Student: Here is an antibody Fv designed against a BrnT family toxin from Alphaproteobacteria. How does it sit on its target?

Target sequence: MGETDDFEWDDDKDAANRAKHGLPLRLGEFIFDGRLRLEPSFPRMVSGEPRYVAMADLAGRVILCVYVWRGRRGRLISVRRAHRSERRVFAQAIEGS

Starting design: VH: QVQLKESGPGLVAPSQSLSITCTVSGFSLTDYNVHWVRQPPGKGLEWLGIIDYAGYKQYDSALMSRLSISKDNSKSQVFLKMNSLQSTDTAMYYCASADVALGVQMGYWGQGTLVTVSA VL: DVLMTQTPLSLPVSLGDQASISCRSSQILPQQFGNTHLEWYLQKPGQSPKLLIYKASNRYSGVPDRFSGSGSGTDFTLKISGVEAEDLGVYYCFQTMHPPLTFGGGTQLEIK

Predicted structure:
Amino acid sequence: MGETDDFEWDDDKDAANRAKHGLPLRLGEFIFDGRLRLEPSFPRMVSGEPRYVAMADLAGRVILCVYVWRGRRGRLISVRRAHRSERRVFAQAIEGS
Amino acid sequence: QVQLKESGPGLVAPSQSLSITCTVSGFSLTDYNVHWVRQPPGKGLEWLGIIDYAGYKQYDSALMSRLSISKDNSKSQVFLKMNSLQSTDTAMYYCASADVALGVQMGYWGQGTLVTVSA
Amino acid sequence: DVLMTQTPLSLPVSLGDQASISCRSSQILPQQFGNTHLEWYLQKPGQSPKLLIYKASNRYSGVPDRFSGSGSGTDFTLKISGVEAEDLGVYYCFQTMHPPLTFGGGTQLEIK
């Protein structure tokens, strides 16, 4: 189990995320470092637990994470590059501001 | 300009089904989430459900066995269906949409459509 | 489900008064990262609801600065400084963190 003050993750899931998406789960904490971020949908129920989605521009790439709450910490479940439709939604939100 | 307008049957007999259409303009349903909310006469607001930009749906837990929400992105229409109507389903029905740039849920609201369930 | 309890149920005021409306959630609404997904709505007589406050404290576009929201955890407050006639109606809080999403029972702001 990896953790920081505000985030945590399962080491096996981190290894799977690196294998599937080429990204460490901990990258997701940078979405929440004060930069502009978008939460484009409401929480989705998965196995009786609400899962949250956030995305932000990290060094010129739109990165998306899925997370759940564990007390005050966000538990990172998945981190990946945003798909084309998600990048379009993000770009429109920035232009609307 | 973002606009939403509900269109429903007005009067419905008990045990029948309700169908309401929300027609939207000024945005694409692939970019916005749409909620349904109702208000019985003289009472408070009740959230019924959502269909998000990607087509994912969630309903109020007490009503989920009777509710269905769907949409047609190309026609800019969102549909609410409710089965087995009773007099307690008499209410003003609203659709409302999210401004995703600000993280709000219901920044734009339709005028509402009254549905009366009467024997 | 998260229960949202508003007090008072009815709030009579004179024009120009300060008004304060309370909303309490049955569960903590997480506030990490500067966001609490709690919203306030006003429904004027004969009208659709309109959004006033989002993320507990941010005024929505076009909302006068006499409206302010505050609070965290389970306790939230909407304040109106210098109540005007156009502010009369029913105020609702709304939580968006835990499906199903839920409204409070409403607070009617009315003239004494």

Tutor: Numbering runs sequentially along each chain. The heavy chain covers the target's Pro40 to Arg44 stretch and reaches a helix at Arg88 and Ala93. The light chain meets target Phe7, Phe32, Pro43, Met45, Tyr52 and Trp69, among others. All the structures and outcomes here are computed predictions, not laboratory measurements.

Student: How would you categorise light-chain P99A, in CDR-L3?

Tutor: As affinity-reducing, by prediction. Pro99 rests against target Pro43 and Met45, while alanine keeps only Met45. New heavy-chain contacts with the target helix apparently don't make up for the missing ring, so the starting design remains the current lead.

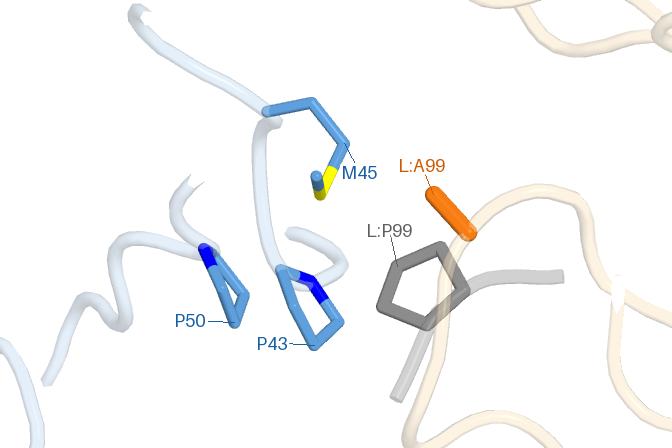
Light-chain P99A beside target Pro43, Met45 and Pro50, with the old side chain gray, the new one orange and the target's residues blue. Dashes in these pictures mark polar contacts in a single prediction; the description keeps to bonds found in a majority of the models.

Student: Is heavy-chain Q58N/Q105H with light-chain Q32W favourable for binding?

Tutor: Yes, it is predicted to be favourable, and becomes the current lead. In CDR-L1, Gln32 lies against target Trp69 and hydrogen-bonds to the Arg72 backbone. Tryptophan gives up that bond but spreads over Tyr67, Trp69 and Gly74, a surface that plausibly suits a broad ring. Heavy-chain Asn58 keeps the contact with target Phe42, and His105 makes no steady contact. No single replacement can take the credit.

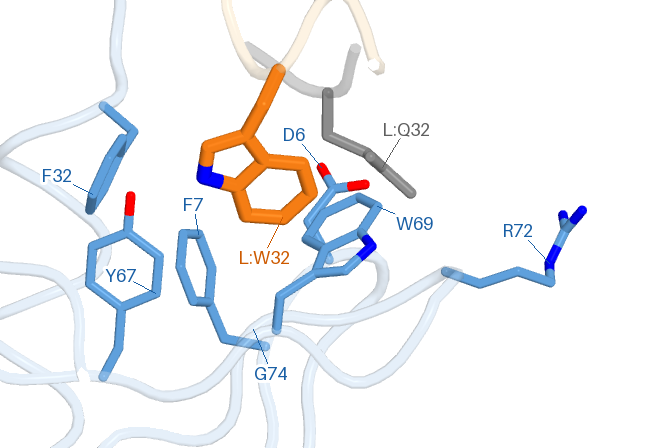
Light-chain Q32W with target Tyr67, Trp69, Arg72 and Gly74.

Student: On this background, would light-chain P99A tighten or loosen the grip?

Tutor: Loosen it greatly, the prediction says, so it is dropped. Pro99 now touches target Pro50 as well as Pro43 and Met45, and with alanine no reliable bound arrangement emerges. Proline may both fill this nonpolar patch and stiffen its own loop.

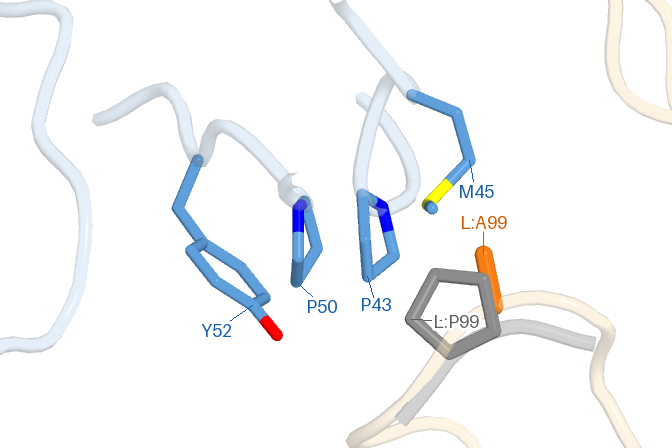
Light-chain P99A with target Pro43, Met45, Pro50 and Tyr52.

Student: Which category does light-chain F33G fall into?

Tutor: Affinity-reducing, as modelled, and it isn't kept. This CDR-L1 phenylalanine nestles against target Asp6, Phe7 and Phe32, and its backbone hydrogen-bonds to Arg37. Glycine only grazes Phe32 and Arg37. Removing the side chain probably costs both the packing and the positioning of that backbone.

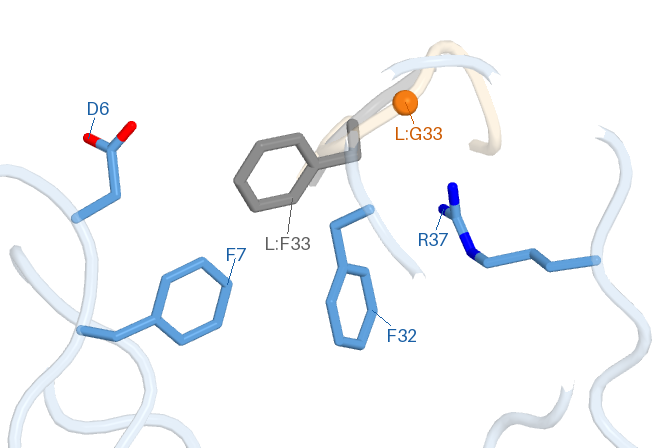
Light-chain F33G with target Asp6, Phe7, Phe32 and Arg37.

Student: Is heavy-chain D52V, in CDR-H2, a favourable change?

Tutor: No, it is predicted to be strongly unfavourable, and the current lead stands. Asp52 hydrogen-bonds to target Ser41, touches Phe42 and forms a salt bridge with Arg44. Valine's side chain can make neither polar interaction, which may be why the variant has no trustworthy placement on the target.

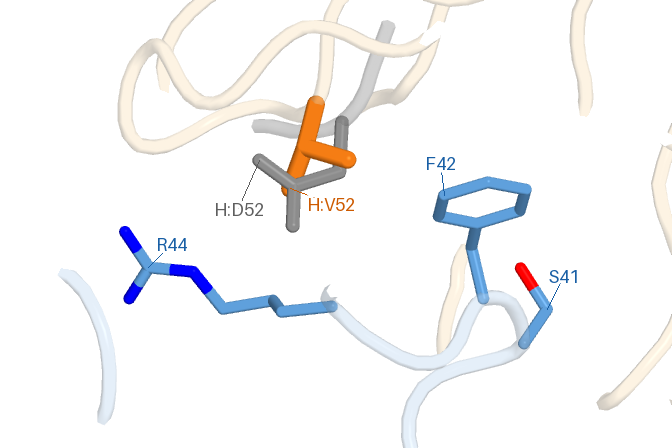
Heavy-chain D52V with target Ser41, Phe42 and Arg44.

Student: Next door, does heavy-chain Y53F tighten or loosen the hold?

Tutor: It is expected to loosen it, so tyrosine stays. Tyr53 lies against target Pro40 and Glu86 and hydrogen-bonds to the latter. Phenylalanine keeps Pro40 and picks up Val89, but loses Glu86. Since the two differ only by a hydroxyl, that polar group seems to matter.

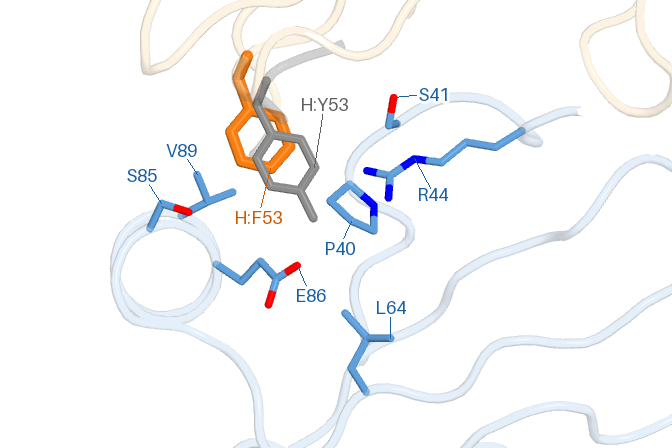
Heavy-chain Y53F with target Pro40, Glu86 and Val89.

Student: How do you class heavy-chain Y32S, in CDR-H1?

Tutor: As affinity-enhancing in the prediction, making it the current lead. Neither residue holds a steady contact with the target, so direct contacts don't explain this. Elsewhere, heavy-chain Tyr53 gains target Ser41 and Val100 gains Pro40, while Val104 loses Ser41. Perhaps the smaller side chain lets neighbouring loops settle differently.

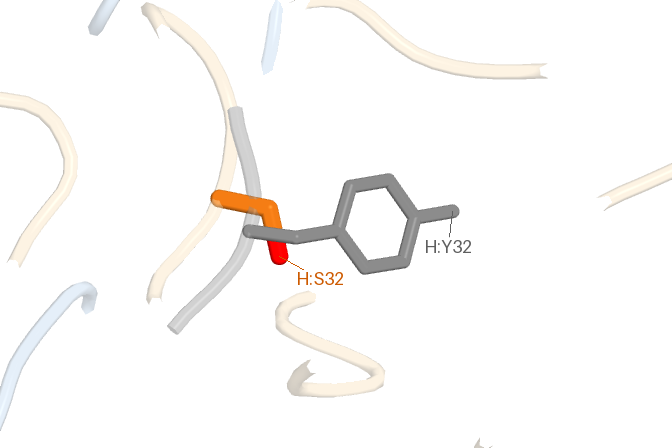
Heavy-chain Y32S, with no target residue near enough to be drawn.

Student: Does heavy-chain A101G, in CDR-H3, favour binding?

Tutor: No, it is computed to be unfavourable, and we keep alanine. Its methyl group meets Ala93 on the target helix, whereas glycine merely brushes Leu38. Neighbouring heavy-chain Val100 also loses target Pro40 and Val89, so extra loop flexibility may add to the cost.

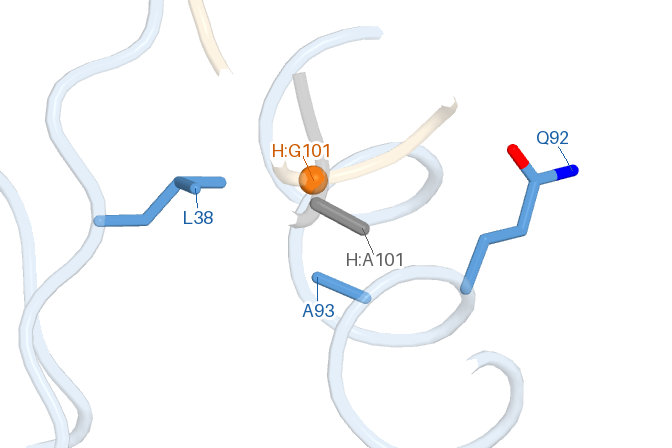
Heavy-chain A101G with target Leu38, Gln92 and Ala93.

Student: What happens to the grip with heavy-chain D31G/V100A and light-chain P30Q?

Tutor: It loosens in the model, and the set is discarded. Heavy-chain Gly31 lacks the aspartate's salt bridge to target Arg88. Ala100 keeps target Pro40 and Val89 but not Leu38, and light-chain Gln30 loses the proline's contact with target Trp69. Any of these losses could contribute.

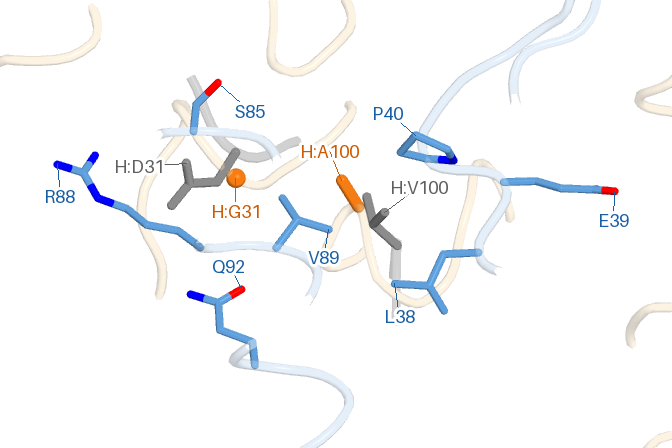
Heavy-chain D31G/V100A with target Leu38, Pro40, Arg88 and Val89.

Student: How would you categorise heavy-chain N58A/V100I with light-chain M97K?

Tutor: Predicted affinity-reducing, so none is carried forward. In CDR-L3, Met97 lies against target Tyr52 and hydrogen-bonds to it through the backbone, while lysine makes only glancing contact. A charged tip may suit that aromatic surface poorly. Heavy-chain Ala58 retains target Phe42, but Ile100 loses Leu38, so lysine isn't the only suspect.

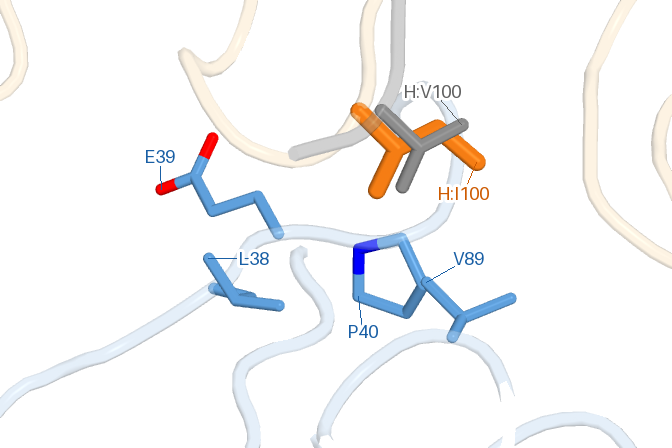
Heavy-chain V100I with target Leu38, Pro40 and Val89.

Student: Is heavy-chain K57R with light-chain F33Y/P99R favourable?

Tutor: No, highly unfavourable by prediction, and the current lead is unchanged. Heavy-chain Lys57 scarcely reaches target Phe42, but light-chain Phe33 and Pro99 both occupy largely nonpolar patches. Adding a hydroxyl to one and a charge to the other could disrupt them. With no dependable model of the bound variant, that remains a guess.

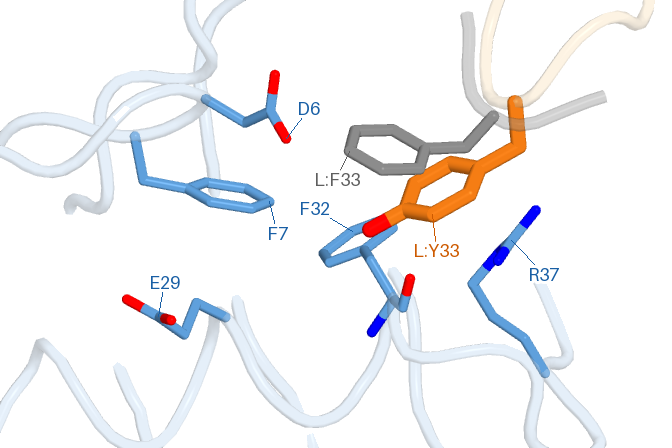
Light-chain F33Y, laid onto the earlier design's pose, with target Asp6, Phe7, Phe32 and Arg37.

Student: Would heavy-chain I50A, in CDR-H2, tighten or loosen the grip?

Tutor: Tighten it, according to the prediction, and this becomes the current lead. Alanine still touches target Phe42, as isoleucine does. Heavy-chain Asn33 now meets that ring too, and Asn58 gains a hydrogen bond to the target's Pro43 backbone, although Tyr53 loses Ser41. Less bulk probably lets the target loop seat more closely.

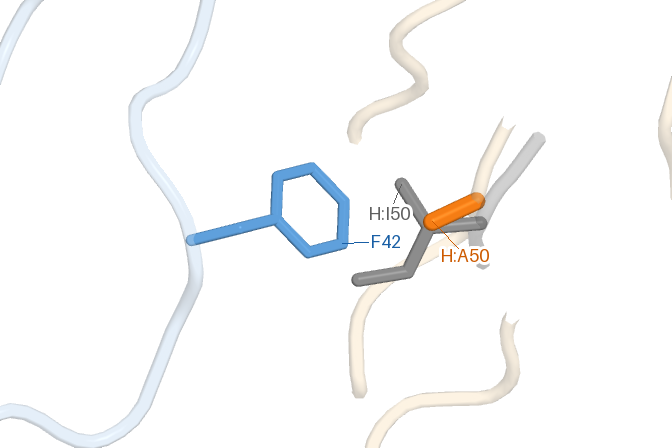
Heavy-chain I50A with target Phe42.

Student: Where does heavy-chain A101V fall?

Tutor: It is modelled as roughly affinity-neutral, so alanine stays. Valine keeps target Ala93 and adds Gln92, without a clear benefit. Taken with the glycine result, this suggests that a small side chain helps here and a little more bulk is merely tolerated.

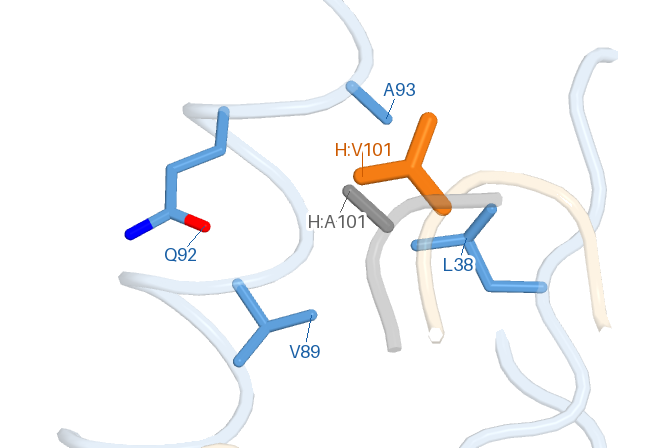
Heavy-chain A101V with target Val89, Gln92 and Ala93.

Student: Is heavy-chain D52V favourable on the current lead?

Tutor: No, it is predicted to be unfavourable, though less severely than before, and it is set aside. Valine rests against target Ser41 and Phe42, but the Ser41 hydrogen bond and Arg44 salt bridge vanish. Heavy-chain Asn58 loses its bond to the target backbone too. Packing alone seems a poor substitute for the carboxylate.

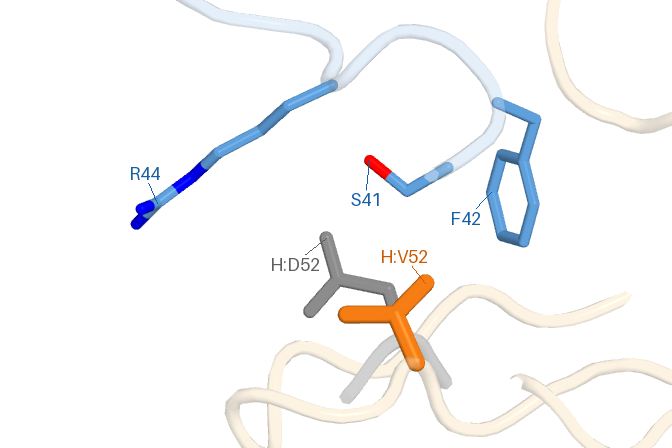
Heavy-chain D52V with target Ser41, Phe42 and Arg44.

Student: Does light-chain F33L tighten the hold or loosen it?

Tutor: Likely neither, as computed, and phenylalanine stays. Leucine loses target Asp6 but keeps Phe7, Phe32 and the backbone hydrogen bond to Arg37. Unlike glycine, it preserves most of the packing, so the site appears to need hydrophobic bulk more than aromaticity.

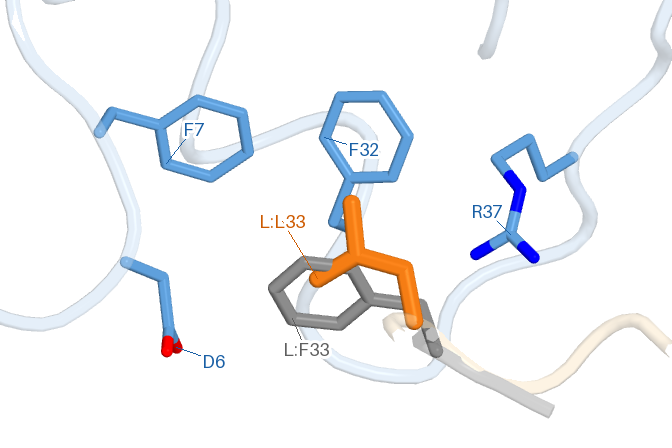
Light-chain F33L with target Asp6, Phe7, Phe32 and Arg37.

Student: What category is light-chain W32G?

Tutor: Affinity-reducing in the model, so it isn't adopted. Trp32 covers target Phe7, Tyr67, Trp69 and Gly74, while glycine hardly reaches Trp69. Heavy-chain Tyr53 also loses its bond to target Glu86, hinting at a wider shift. This step supports a role for the large ring, though it compares tryptophan with glycine and not the original glutamine.

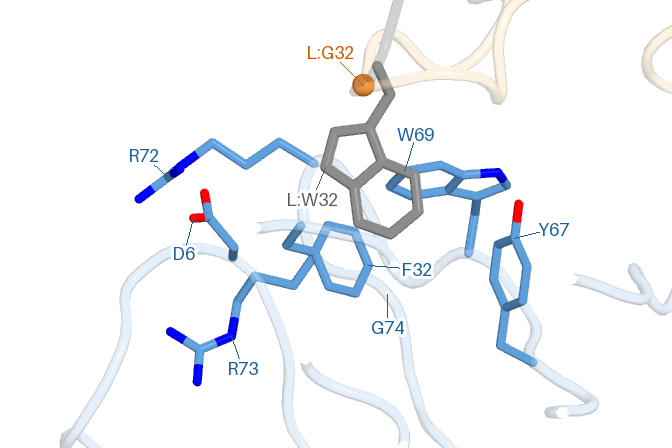
Light-chain W32G with target Tyr67, Trp69 and Gly74.

Student: Does heavy-chain I51Q/Y56S with light-chain P99W favour binding?

Tutor: No, the prediction is unfavourable, and the current lead holds. Heavy-chain position 51 only skims target Phe42 either way, and Ser56 still touches target Arg44 as tyrosine does. Light-chain Trp99 keeps target Met45 but loses Pro43 and Pro50, although light-chain Leu101 picks up Pro43. Shape may matter more than size there, but this step doesn't isolate it.

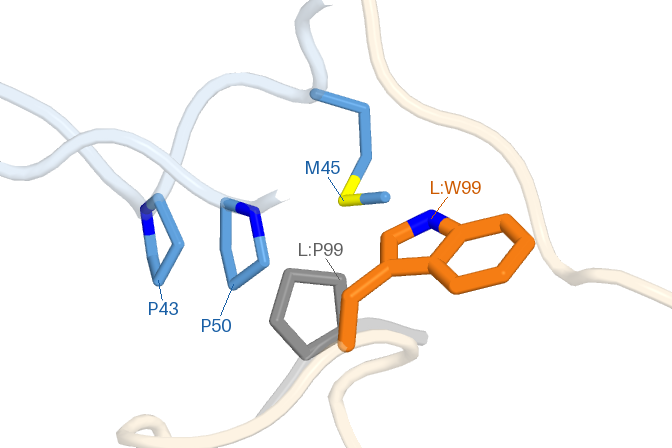
Light-chain P99W with target Pro43, Met45 and Pro50.

Student: Would heavy-chain A50V with light-chain F33W/L101R tighten or loosen the grip?

Tutor: It is expected to loosen it sharply, and is not kept. Heavy-chain Val50 has no steady target contact, His105 loses target Phe42, and Asn58 loses its bond to the Pro43 backbone. Light-chain Trp33 retains only target Phe32, while Arg101 presses on Phe42, which leucine just grazes. Crowding at both sites is plausible, but the three effects can't be separated.

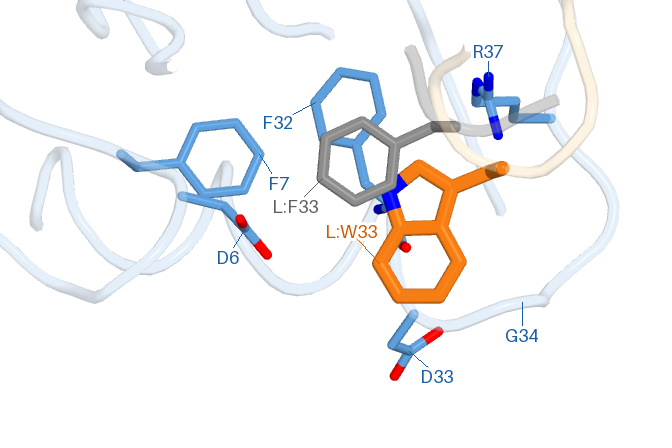
Light-chain F33W with target Asp6, Phe7, Phe32 and Arg37.

Student: Which design comes out best overall?

Tutor: The one carrying heavy-chain Y32S/I50A/Q58N/Q105H and light-chain Q32W. It is predicted to bind far better than the start, and its interface is modelled with confidence.

Final design: VH: QVQLKESGPGLVAPSQSLSITCTVSGFSLTDSNVHWVRQPPGKGLEWLGAIDYAGYKNYDSALMSRLSISKDNSKSQVFLKMNSLQSTDTAMYYCASADVALGVHMGYWGQGTLVTVSA VL: DVLMTQTPLSLPVSLGDQASISCRSSQILPQWFGNTHLEWYLQKPGQSPKLLIYKASNRYSGVPDRFSGSGSGTDFTLKISGVEAEDLGVYYCFQTMHPPLTFGGGTQLEIK

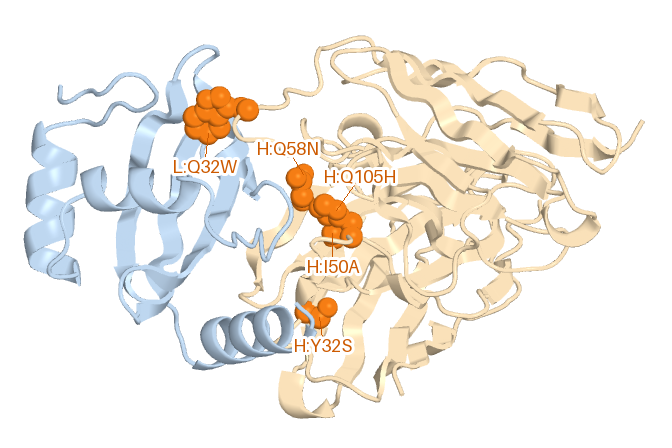
The whole final complex, with the target pale blue, the binder pale orange and side chains that differ from the start as orange spheres.

Student: So what does this target want from a binder?

Tutor: Around the target's Pro40 to Arg44 stretch, the predictions favour room and polar partners. That means a small residue at heavy-chain 50 beside Phe42, aspartate at 52 for Ser41 and Arg44, and tyrosine at 53, whose hydroxyl reaches Glu86. On the target helix, they favour a small nonpolar side chain at heavy-chain 101. Serine at heavy-chain 32 is preferred to tyrosine, apparently for indirect reasons.

On the light chain, they favour nonpolar packing: tryptophan at 32 against target Tyr67 and Trp69, phenylalanine or leucine at 33 against target Phe7 and Phe32, and proline at 99 against target Pro43, Met45 and Pro50. Heavy-chain Asp31 and light-chain Met97 look worth keeping, though each is only replaced in combination.

The predictions argue against glycine at light-chain 32 or 33 or heavy-chain 101, against trimming light-chain Pro99, and against stripping the polar groups from heavy-chain 52 and 53. More tentatively, they discourage crowding target Phe42 or placing charges on the nonpolar patches.